# Reshaping a minibinder against Sulfurospirillum CheY

The starting design was an 87-residue helical minibinder aimed at the chemotaxis protein CheY from Sulfurospirillum.

Target sequence: MEASLEALKSMSVLCVEDEEGIRARLAKTLSYYFGTVYEARHGLEGLALYEAHHPDLIISDIGMNGMSGVELVAAIRQNDKQTPIIMLTAYSKEEYLMELINLKIDHFILKPANAERLLEGITKALDGKLLGRIKLGRDLLFSPLERKLFLNEFEISLNKREKDFLLLLLHNQKKITTYAQIEDTLWDGKVMSSEALKTFIKELRKKVTIEFLENLPQEGYRLIF

Starting binder: SIKRLIKMFFNFPISEGRISPKLFEKLMKKLEEFFEKNGDDDSEENRKKYVEKLDNMYKKFQKFKKRGDKDESNDEFFEREFKELLQ

This is the structural model for those sequences.
């Protein structure tokens, strides 16, 4: 949790809300987590700030004076299907839901948007981006940037070879990581005995303690996920 | 850039079928020519000026829609307002 929140400090968020008091409280809450917070009073100002800064996350009210949140999203989604957008809603209003889904918006926060609801929604919307952390298994997360592994949010200490192995597994994802790849990457072109590999895998599995890695006899290893 | 902001603004009326694709292409071509000739001054002051102009255009269009005036089409409205935008 706290390591995840630290990653937000390097990210930016745009909040779009026409009510000054609500916008000020939203921005203050977001500034505890994000390194940069852009504020917009209406959809068009939001669009201009999006164009200028390309924030990592957009949080917008649906109903606003002037250009609405739905119209703002429509303008952005013409050419950007990737930037996470969270809509603030009073209730699940069916009239907007289908339109927003067609615009690739599936993250919502129910108003009033207190800090807990905001953090929960932010975490969900930024899951793959938030920490640079990739899920390797049940409650098992790896950060390629930090070269850190977490089980149930507790860091597992890794040596260089173990870090390199996890990076190789992530590179191959659903593909088999072959014995040749392991030897070339982890043994730096030196001979990798069968015993050395077995010992390495055994020691890594002792550290992780949950199933995350399957052995494919005579071929190599693959992430279970 | 101011050019890109204006293009993104016009995604709204084209995506809603409010202007014809033919007019949209014409206006985007004129926009390219305008900024090629005049440069794109994306200073904070100039950006705020265009944001205000576009917001005013949006508000004018909302009033235009409610009026139900049959003498001017949506295309004619947006073509006129686009020319004023680049003044």
């Amino acid at each position: 949790m706290e390591a995840s929140l630290e990653a937000l400090k390097s990210m930016s968020v745009l909040c779009v809300e026409d009510e000054e008091g609500i916008r000020a409280r939203l921005a203050k809450t977001l500034s505890y987590y994000f390194g940069t917070v852009y504020e917009a009073r209406h959809g068009l100002e939001g669009l201009a700030l999006y164009e200028a800064h390309h924030p990592d996350l957009i949080i917008s009210d649906i109903g606003m004076n002037g250009m609405s949140g739905v119209e703002l999203v429509a303008a952005i989604r013409q050419n950007d299907k990737q930037t996470p957008i969270i809509m603030l809603t009073a209730y699940s209003k069916e009239e907007y839901l289908m339109e927003l889904i067609n615009l690739k918006i599936d993250h919502f926060i129910l108003k009033p948007a207190n800090a807990e609801r905001l953090l929960e929604g932010i975490t969900k919307a930024l899951d793959g981006k938030l920490l640079g952390r990739i899920k390797l298994g049940r409650d098992l997360l790896f950060s390629p940037l930090e070269r850190k592994l977490f089980l149930n949010e507790f860091e597992i200490s890794l040596n260089k070879r173990e870090k390199d192995f996890l990076l190789l597994l992530l590179h191959n994802q659903k593909k088999i990581t072959t014995y040749a790849q392991i030897e070339d990457t982890l043994w730096d072109g030196k001979v990798m005995s069968s015993e050395a590999l077995k010992t390495f895998i055994k020691e890594l599995r002792k550290k992780v303690t949950i199933e995350f890695l399957e052995n494919l006899p005579q071929e190599g290893y693959r992430l279970i996920f | 850039s101011i050019k890109r902001l204006i293009k993104m603004f016009f995604n709204f009326p084209i995506s809603e079928g409010r202007i014809s694709p033919k007019l949209f292409e014409k206006l985007m071509k004129k926009l390219e020519e305008f900024f090629e000739k005049n440069g794109d001054d994306d200073s904070e002051e100039n950006r705020k000026k265009y944001v205000e102009k576009l917001d005013n255009m949006y508000k004018k269009f909302q009033k235009f829609k409610k009026r139900g005036d049959k003498d001017e089409s949506n295309d004619e409205f947006f073509e006129r307002e686009f020319k004023e935008l680049l003044q």

The binder rested on its first and third helices. From helix 1, L5, M8 and F9 covered a largely nonpolar patch formed by the target's L44, L47, A48, Y50 and M67. From helix 3, L54 and D55 met the target's L44, while Y58 reached its G66, M67 and E71. Binder R4 and R47 both formed salt bridges with the target's E51.

Every structure and outcome here was computed, and none was checked by experiment. Each candidate was made from, and compared with, the best design up to that point, called the parent.

## 1. R18->Y and K48->M

Neither binder R18, in a loop, nor K48, in helix 3, touched the target consistently. With both changes in place, the binder was predicted to bind better, and it became the parent. The new side chains made no lasting contact either, so the interface did not explain the gain.

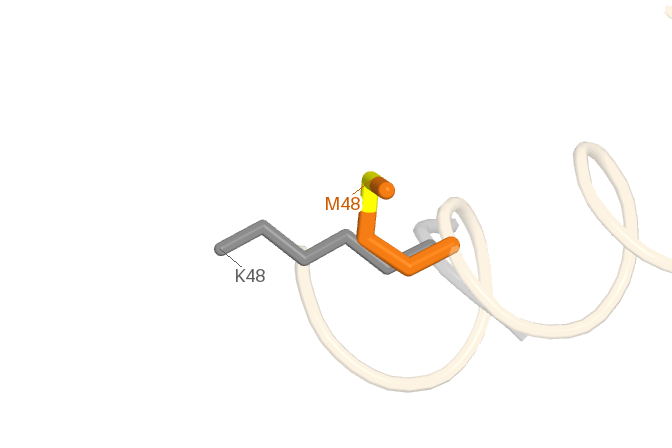
K48->M, with no target residue near enough to draw; close-ups show old side chains in gray, new ones in orange and target residues in blue. In every panel, a dashed line is a polar contact in that particular model; the text counts only contacts that most of the models share.

## 2. L5->F, E25->D and R67->D

Binder L5 lay against the target's L47 and A48, while E25 (helix 2) and R67 (helix 3) had no regular partners. Carrying these changes, the candidate improved in predicted binding and replaced the parent. F5 kept the leucine's partners, the aspartates stayed clear, and binder R47 settled against the target's A48 and A52. The larger ring may have filled the nonpolar patch better, though its effect was not isolated.

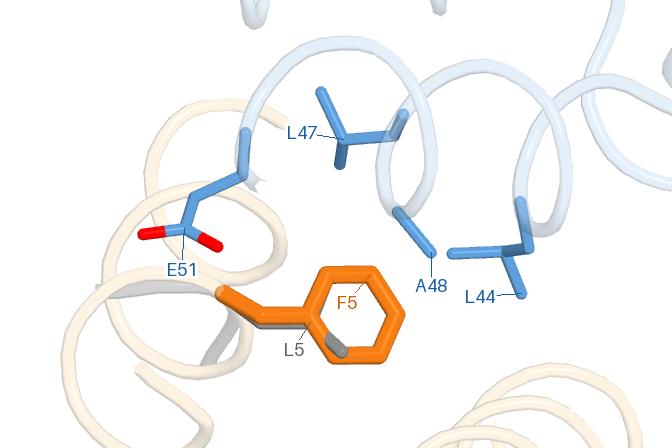
L5->F beside the target's L44, L47, A48 and E51.

## 3. Q62->T

Binder Q62, in helix 3, only grazed the target's E71. The change was likely a setback and was dropped. T62 made no consistent contact. Threonine is shorter than glutamine and less suited to helices, and either property could have mattered.

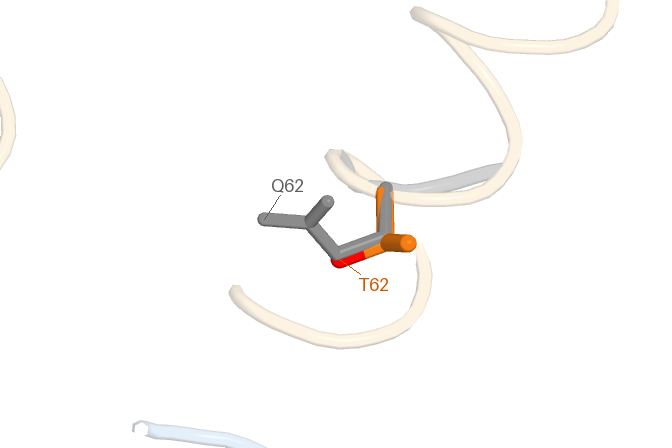
Q62->T, with the old binder overlaid on the new pose and no target residue near enough to draw.

## 4. N11->K and K22->E

Binder N11 touched the target's A75 and Q78 and hydrogen-bonded to the A75 backbone; K22, in helix 2, had no stable partner. The modelling placed this candidate about level with the parent, which stayed. K11 kept only the Q78 contact, and E22 made none. Binder R47 left the target's A52, but F5 reached its L44 and F12 its A74 and A75, perhaps offsetting the losses.

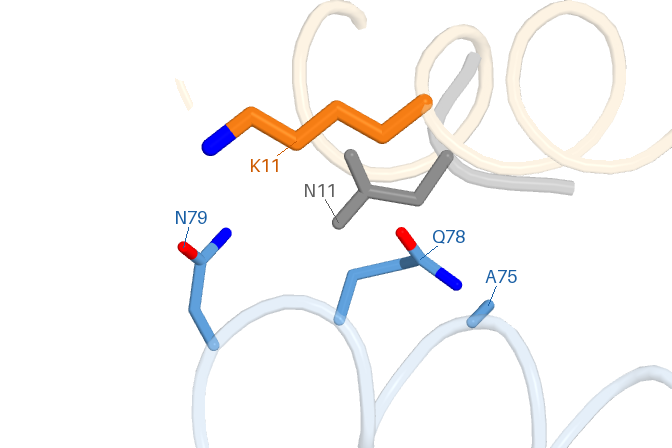
N11->K near the target's A75, Q78 and N79.

## 5. P21->Q

Binder P21, in helix 2, did not engage the target. With glutamine there, predicted binding was about the same, and the change was not kept. Q21 also stayed off the interface, which probably explained the tolerance.

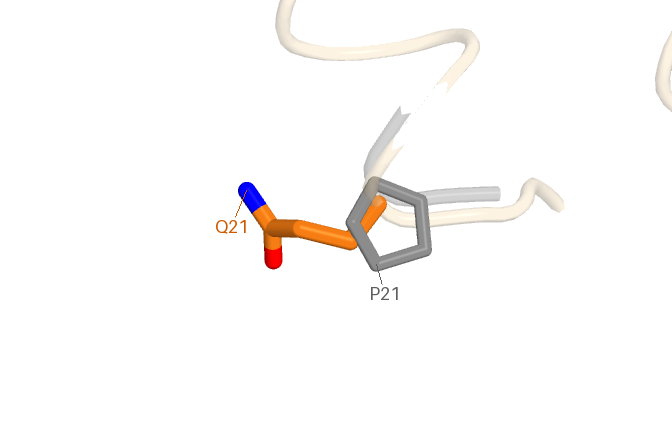
P21->Q, with no target residue within drawing range.

## 6. F9->M and E16->R

Binder F9 rested on the target's L44 and M67, while E16 sat near a like charge, the target's E99. Carrying both changes, the binder was severely impaired in predicted binding and was discarded. The model could not place it reliably. Flexible methionine may have been a poor substitute for a rigid ring, although the charge reversal could also have contributed.

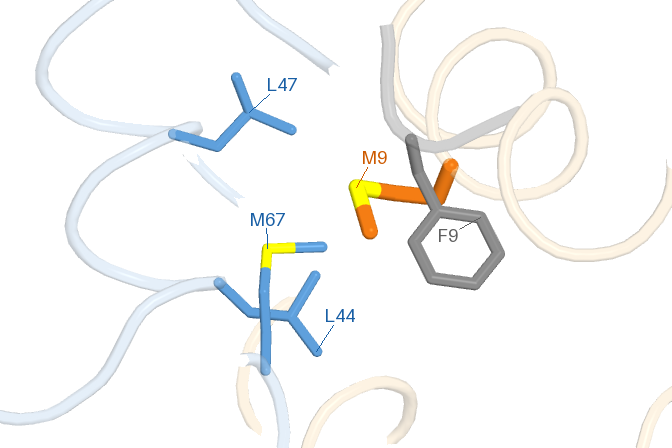
F9->M with the target's L44, L47 and M67.

## 7. S1->R and Y58->V

Binder S1 made a backbone hydrogen bond to the target's E51. Y58 lay across the target's G66, M67 and E71, hydrogen-bonding to E71 and the G66 backbone. The pair was likely a major setback and was rejected. No trustworthy binding arrangement emerged. Valine lacks both tyrosine's reach and its hydroxyl, making position 58 the stronger suspect.

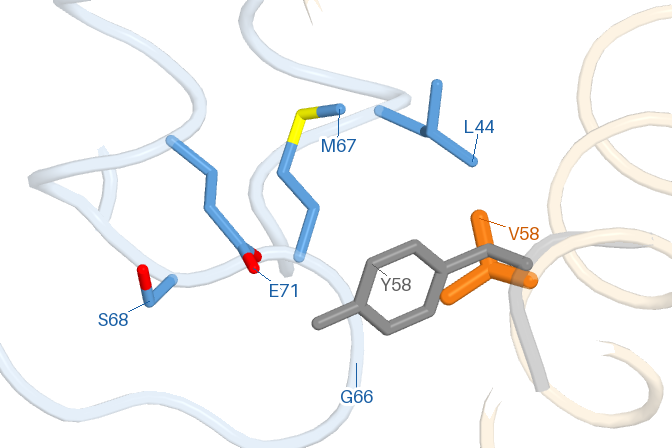
Y58->V overlaid on the earlier design's pose, with the target's L44, G66, M67, S68 and E71.

## 8. M8->I and V51->I

Binder M8 nestled against the target's L47, Y50 and E51, and V51 against its L44 and E45. The computation put this candidate far below the parent, which was retained. I8 kept its partners and added the target's A75, but I51 traded its own for A48, which binder R47 stopped leaning on. Extra bulk at 51 or branching at 8 may have disturbed a close fit.

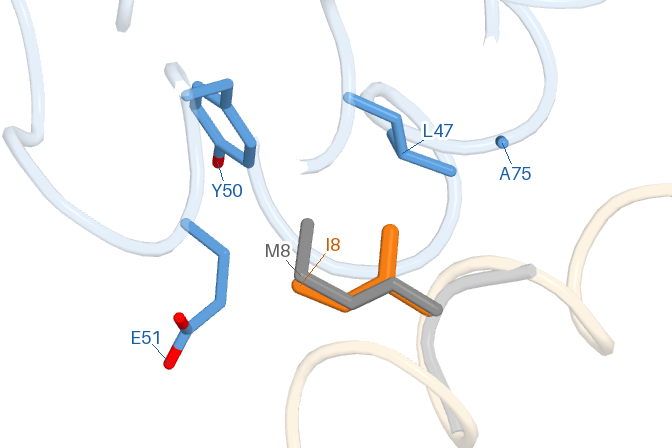
M8->I among the target's L47, Y50, E51 and A75.

## 9. F9->Y and R47->E

Binder F9 covered the target's L44 and M67. R47 touched the target's A48 and A52, hydrogen-bonded to the A48 backbone and paired with E51. With these changes, predicted binding was far worse, so neither was kept. The binder's position became too uncertain to read contacts. Tyrosine may have pushed a hydroxyl into a nonpolar site, and glutamate may have been repelled by the target's E51.

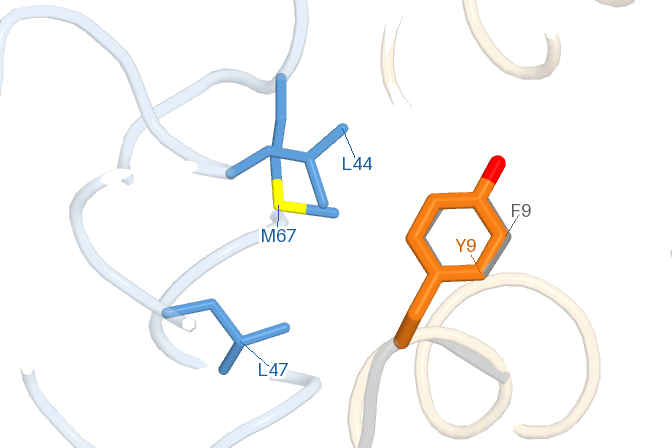
F9->Y overlaid on the earlier design's pose, beside the target's L44, L47 and M67.

## 10. S1->Q and F12->L

Binder S1 held the target's E51 through a backbone hydrogen bond, and F12 pressed against its M67 and E71. Carrying this pair, the candidate lost heavily in predicted binding and was set aside. Q1 preserved the bond. L12 kept its partners and added the target's A74 and A75, and binder F5 reached the target's L44, but N11 lost its hold on A75. Touching more residues possibly could not replace a broad aromatic face.

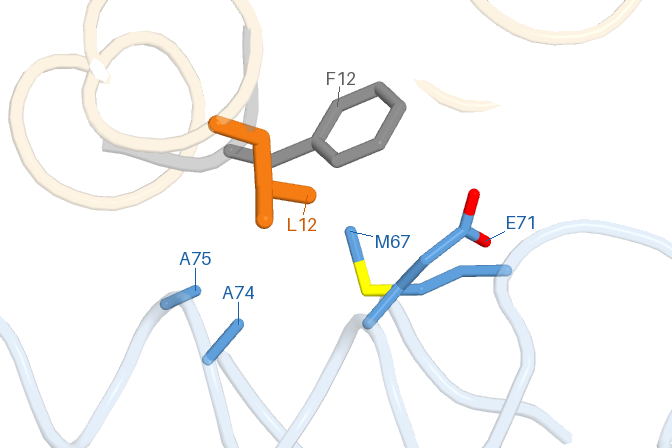
F12->L with the target's M67, E71, A74 and A75.

## 11. P13->V

Binder P13 sat within helix 1, without lasting target contact. The change was likely a large improvement, and this candidate became the parent. V13 stayed off the target too, but other binder residues shifted: F12 reached the target's A75, S15 hydrogen-bonded to its Q78, and K59 met its N65, while N11 let go of A75 and Q78. Proline cannot donate a backbone hydrogen bond, so replacing it may have let the helix adopt a better-fitting shape.

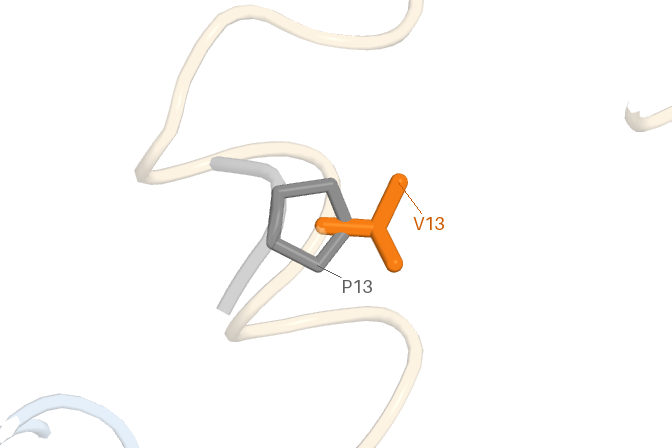
P13->V, with no target residue close enough to show.

## 12. M8->I, F12->I and Q62->M

Binder M8 touched the target's L47, Y50 and E51, and F12 now spanned its M67, E71, A74 and A75. Q62 lay against the target's G66 and hydrogen-bonded to its backbone. The prediction placed this candidate far below the parent, and it was dropped. No dependable complex formed in the model. Branched side chains may have fitted helix 1 poorly, and methionine could not supply glutamine's hydrogen bond.

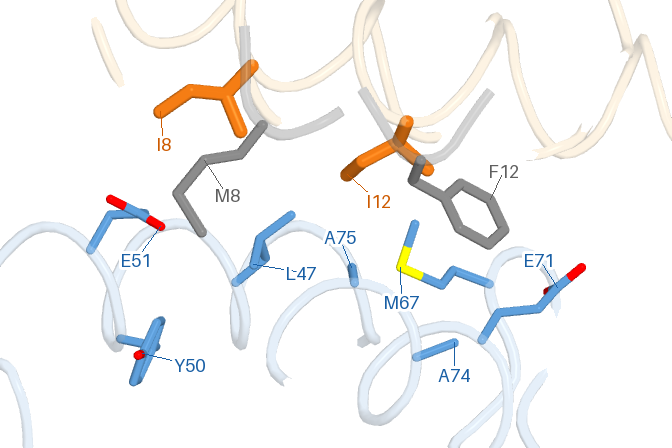
M8->I and F12->I with the target's L47, Y50, E51, M67, E71, A74 and A75.

## 13. R47->Y

Binder R47 formed a salt bridge with the target's E51 and a hydrogen bond to its A48 backbone. With tyrosine there, the binder was expected to bind about equally well, and the parent stood. Y47 gave up both bonds but lay against the target's A48 and A52, while binder D42 no longer sat near the like-charged E51. Nonpolar contact and reduced repulsion may have compensated.

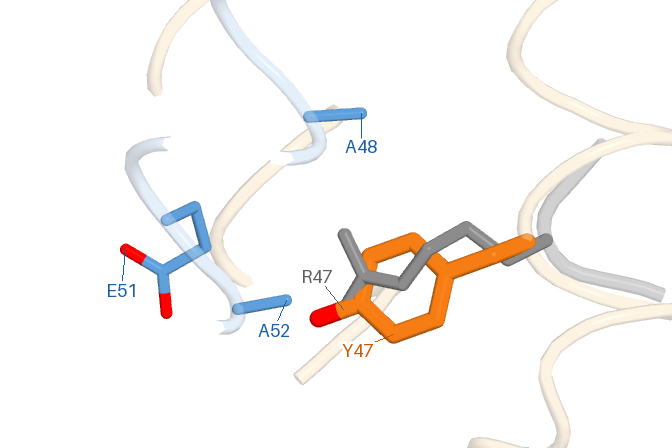
R47->Y beside the target's A48, E51 and A52.

## 14. L23->V

Binder L23, in helix 2, had no regular target partner. Carrying valine, the binder was essentially unchanged in predicted binding, so leucine stayed. V23 also kept away from the target, and the smaller side chain apparently left the binding face intact.

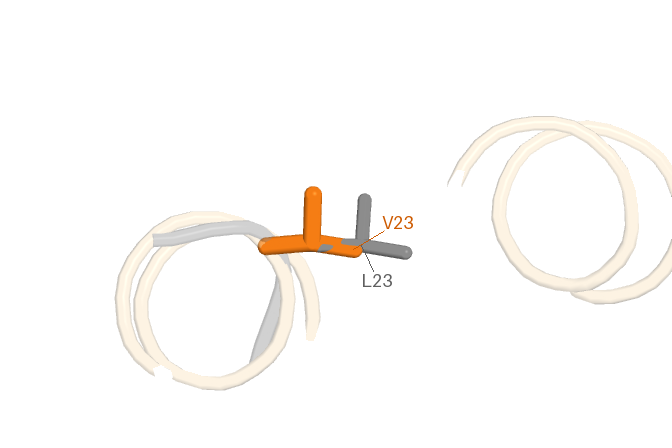
L23->V, with no target residue near enough to appear.

## 15. D55->G

Binder D55, in helix 3, rested against the target's H42 and L44. The change was likely a severe setback and was rejected. G55 only brushed L44, and binder K59 lost the target's N65, although R47 regained side-on contact with its A48. Glycine probably left a gap at the interface and may also have loosened the helix.

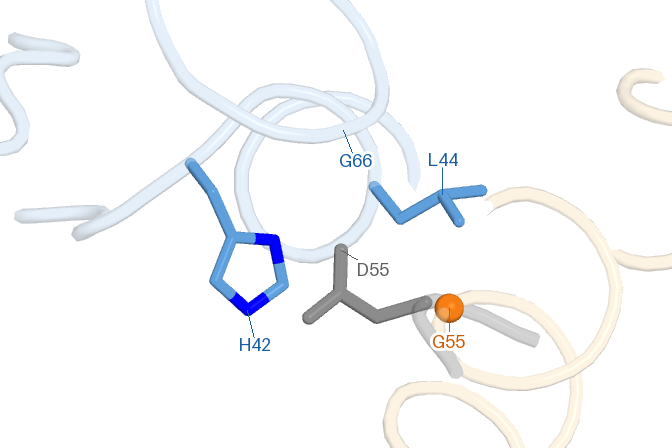
D55->G near the target's H42, L44 and G66.

## 16. F12->H and Y58->R

Binder F12 and Y58 both leaned on the target's M67 and E71. F12 also covered its A74 and A75, while Y58 touched G66 and hydrogen-bonded to E71. The modelling put this candidate far below the parent, which remained. Its placement on the target was unreliable. More polar side chains probably suited the surface around M67 poorly, even with acidic E71 nearby, but the changes were not tested separately.

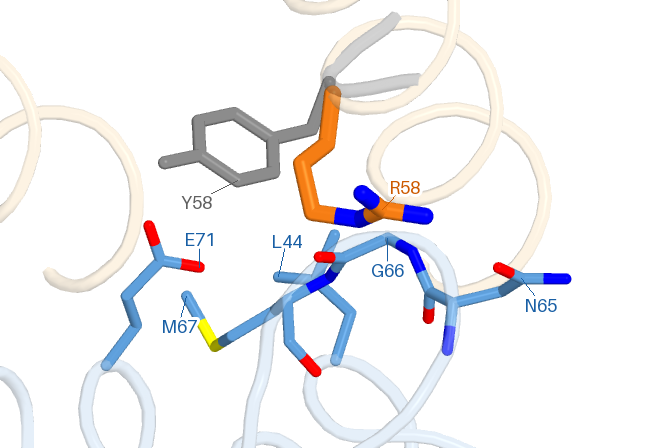
Y58->R overlaid on the earlier design's pose, with the target's L44, N65, G66, M67 and E71.

## The resulting design

Candidate 11 was the best overall, with a confidently modelled interface and far better predicted binding than the start. It carried L5->F, P13->V, R18->Y, E25->D, K48->M and R67->D. In this design, binder M48 touched the target's E45.

Final binder: SIKRFIKMFFNFVISEGYISPKLFDKLMKKLEEFFEKNGDDDSEENRMKYVEKLDNMYKKFQKFKKDGDKDESNDEFFEREFKELLQ

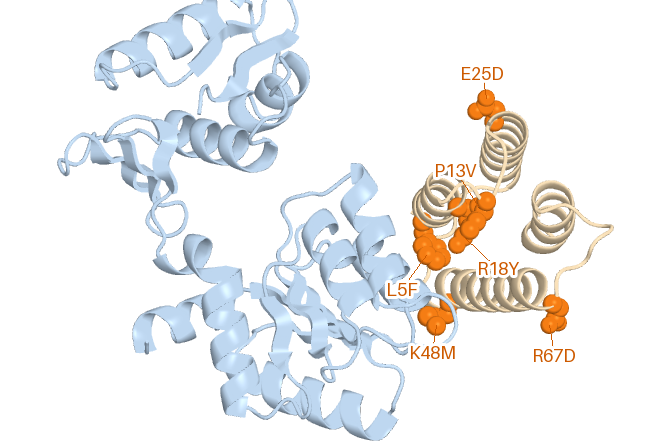
The final complex, with the target in pale blue, the binder in pale orange and side chains differing from the start as orange spheres.

## What this target wants

The predictions favored large nonpolar side chains on binder helix 1: F5, M8, F9 and F12, covering the target from L44 and L47 across M67 to A75. Valine was strongly preferred to proline at binder position 13, apparently for backbone shape.

On helix 3, they favored keeping V51 small, a side chain at 55 that reached the target's H42 and L44, and glutamine over threonine at 62. Y58 offered both a ring for the target's M67 and a hydroxyl for its E71. Binder R4 paired with the target's E51, while position 47 accepted arginine or tyrosine.

The predictions argued against glycine at binder position 55, isoleucine at 8, an acid at 47, and replacing the aromatics at 9, 12 or 58. Only the first of these was tested alone, so the other warnings remained inferences from combined changes.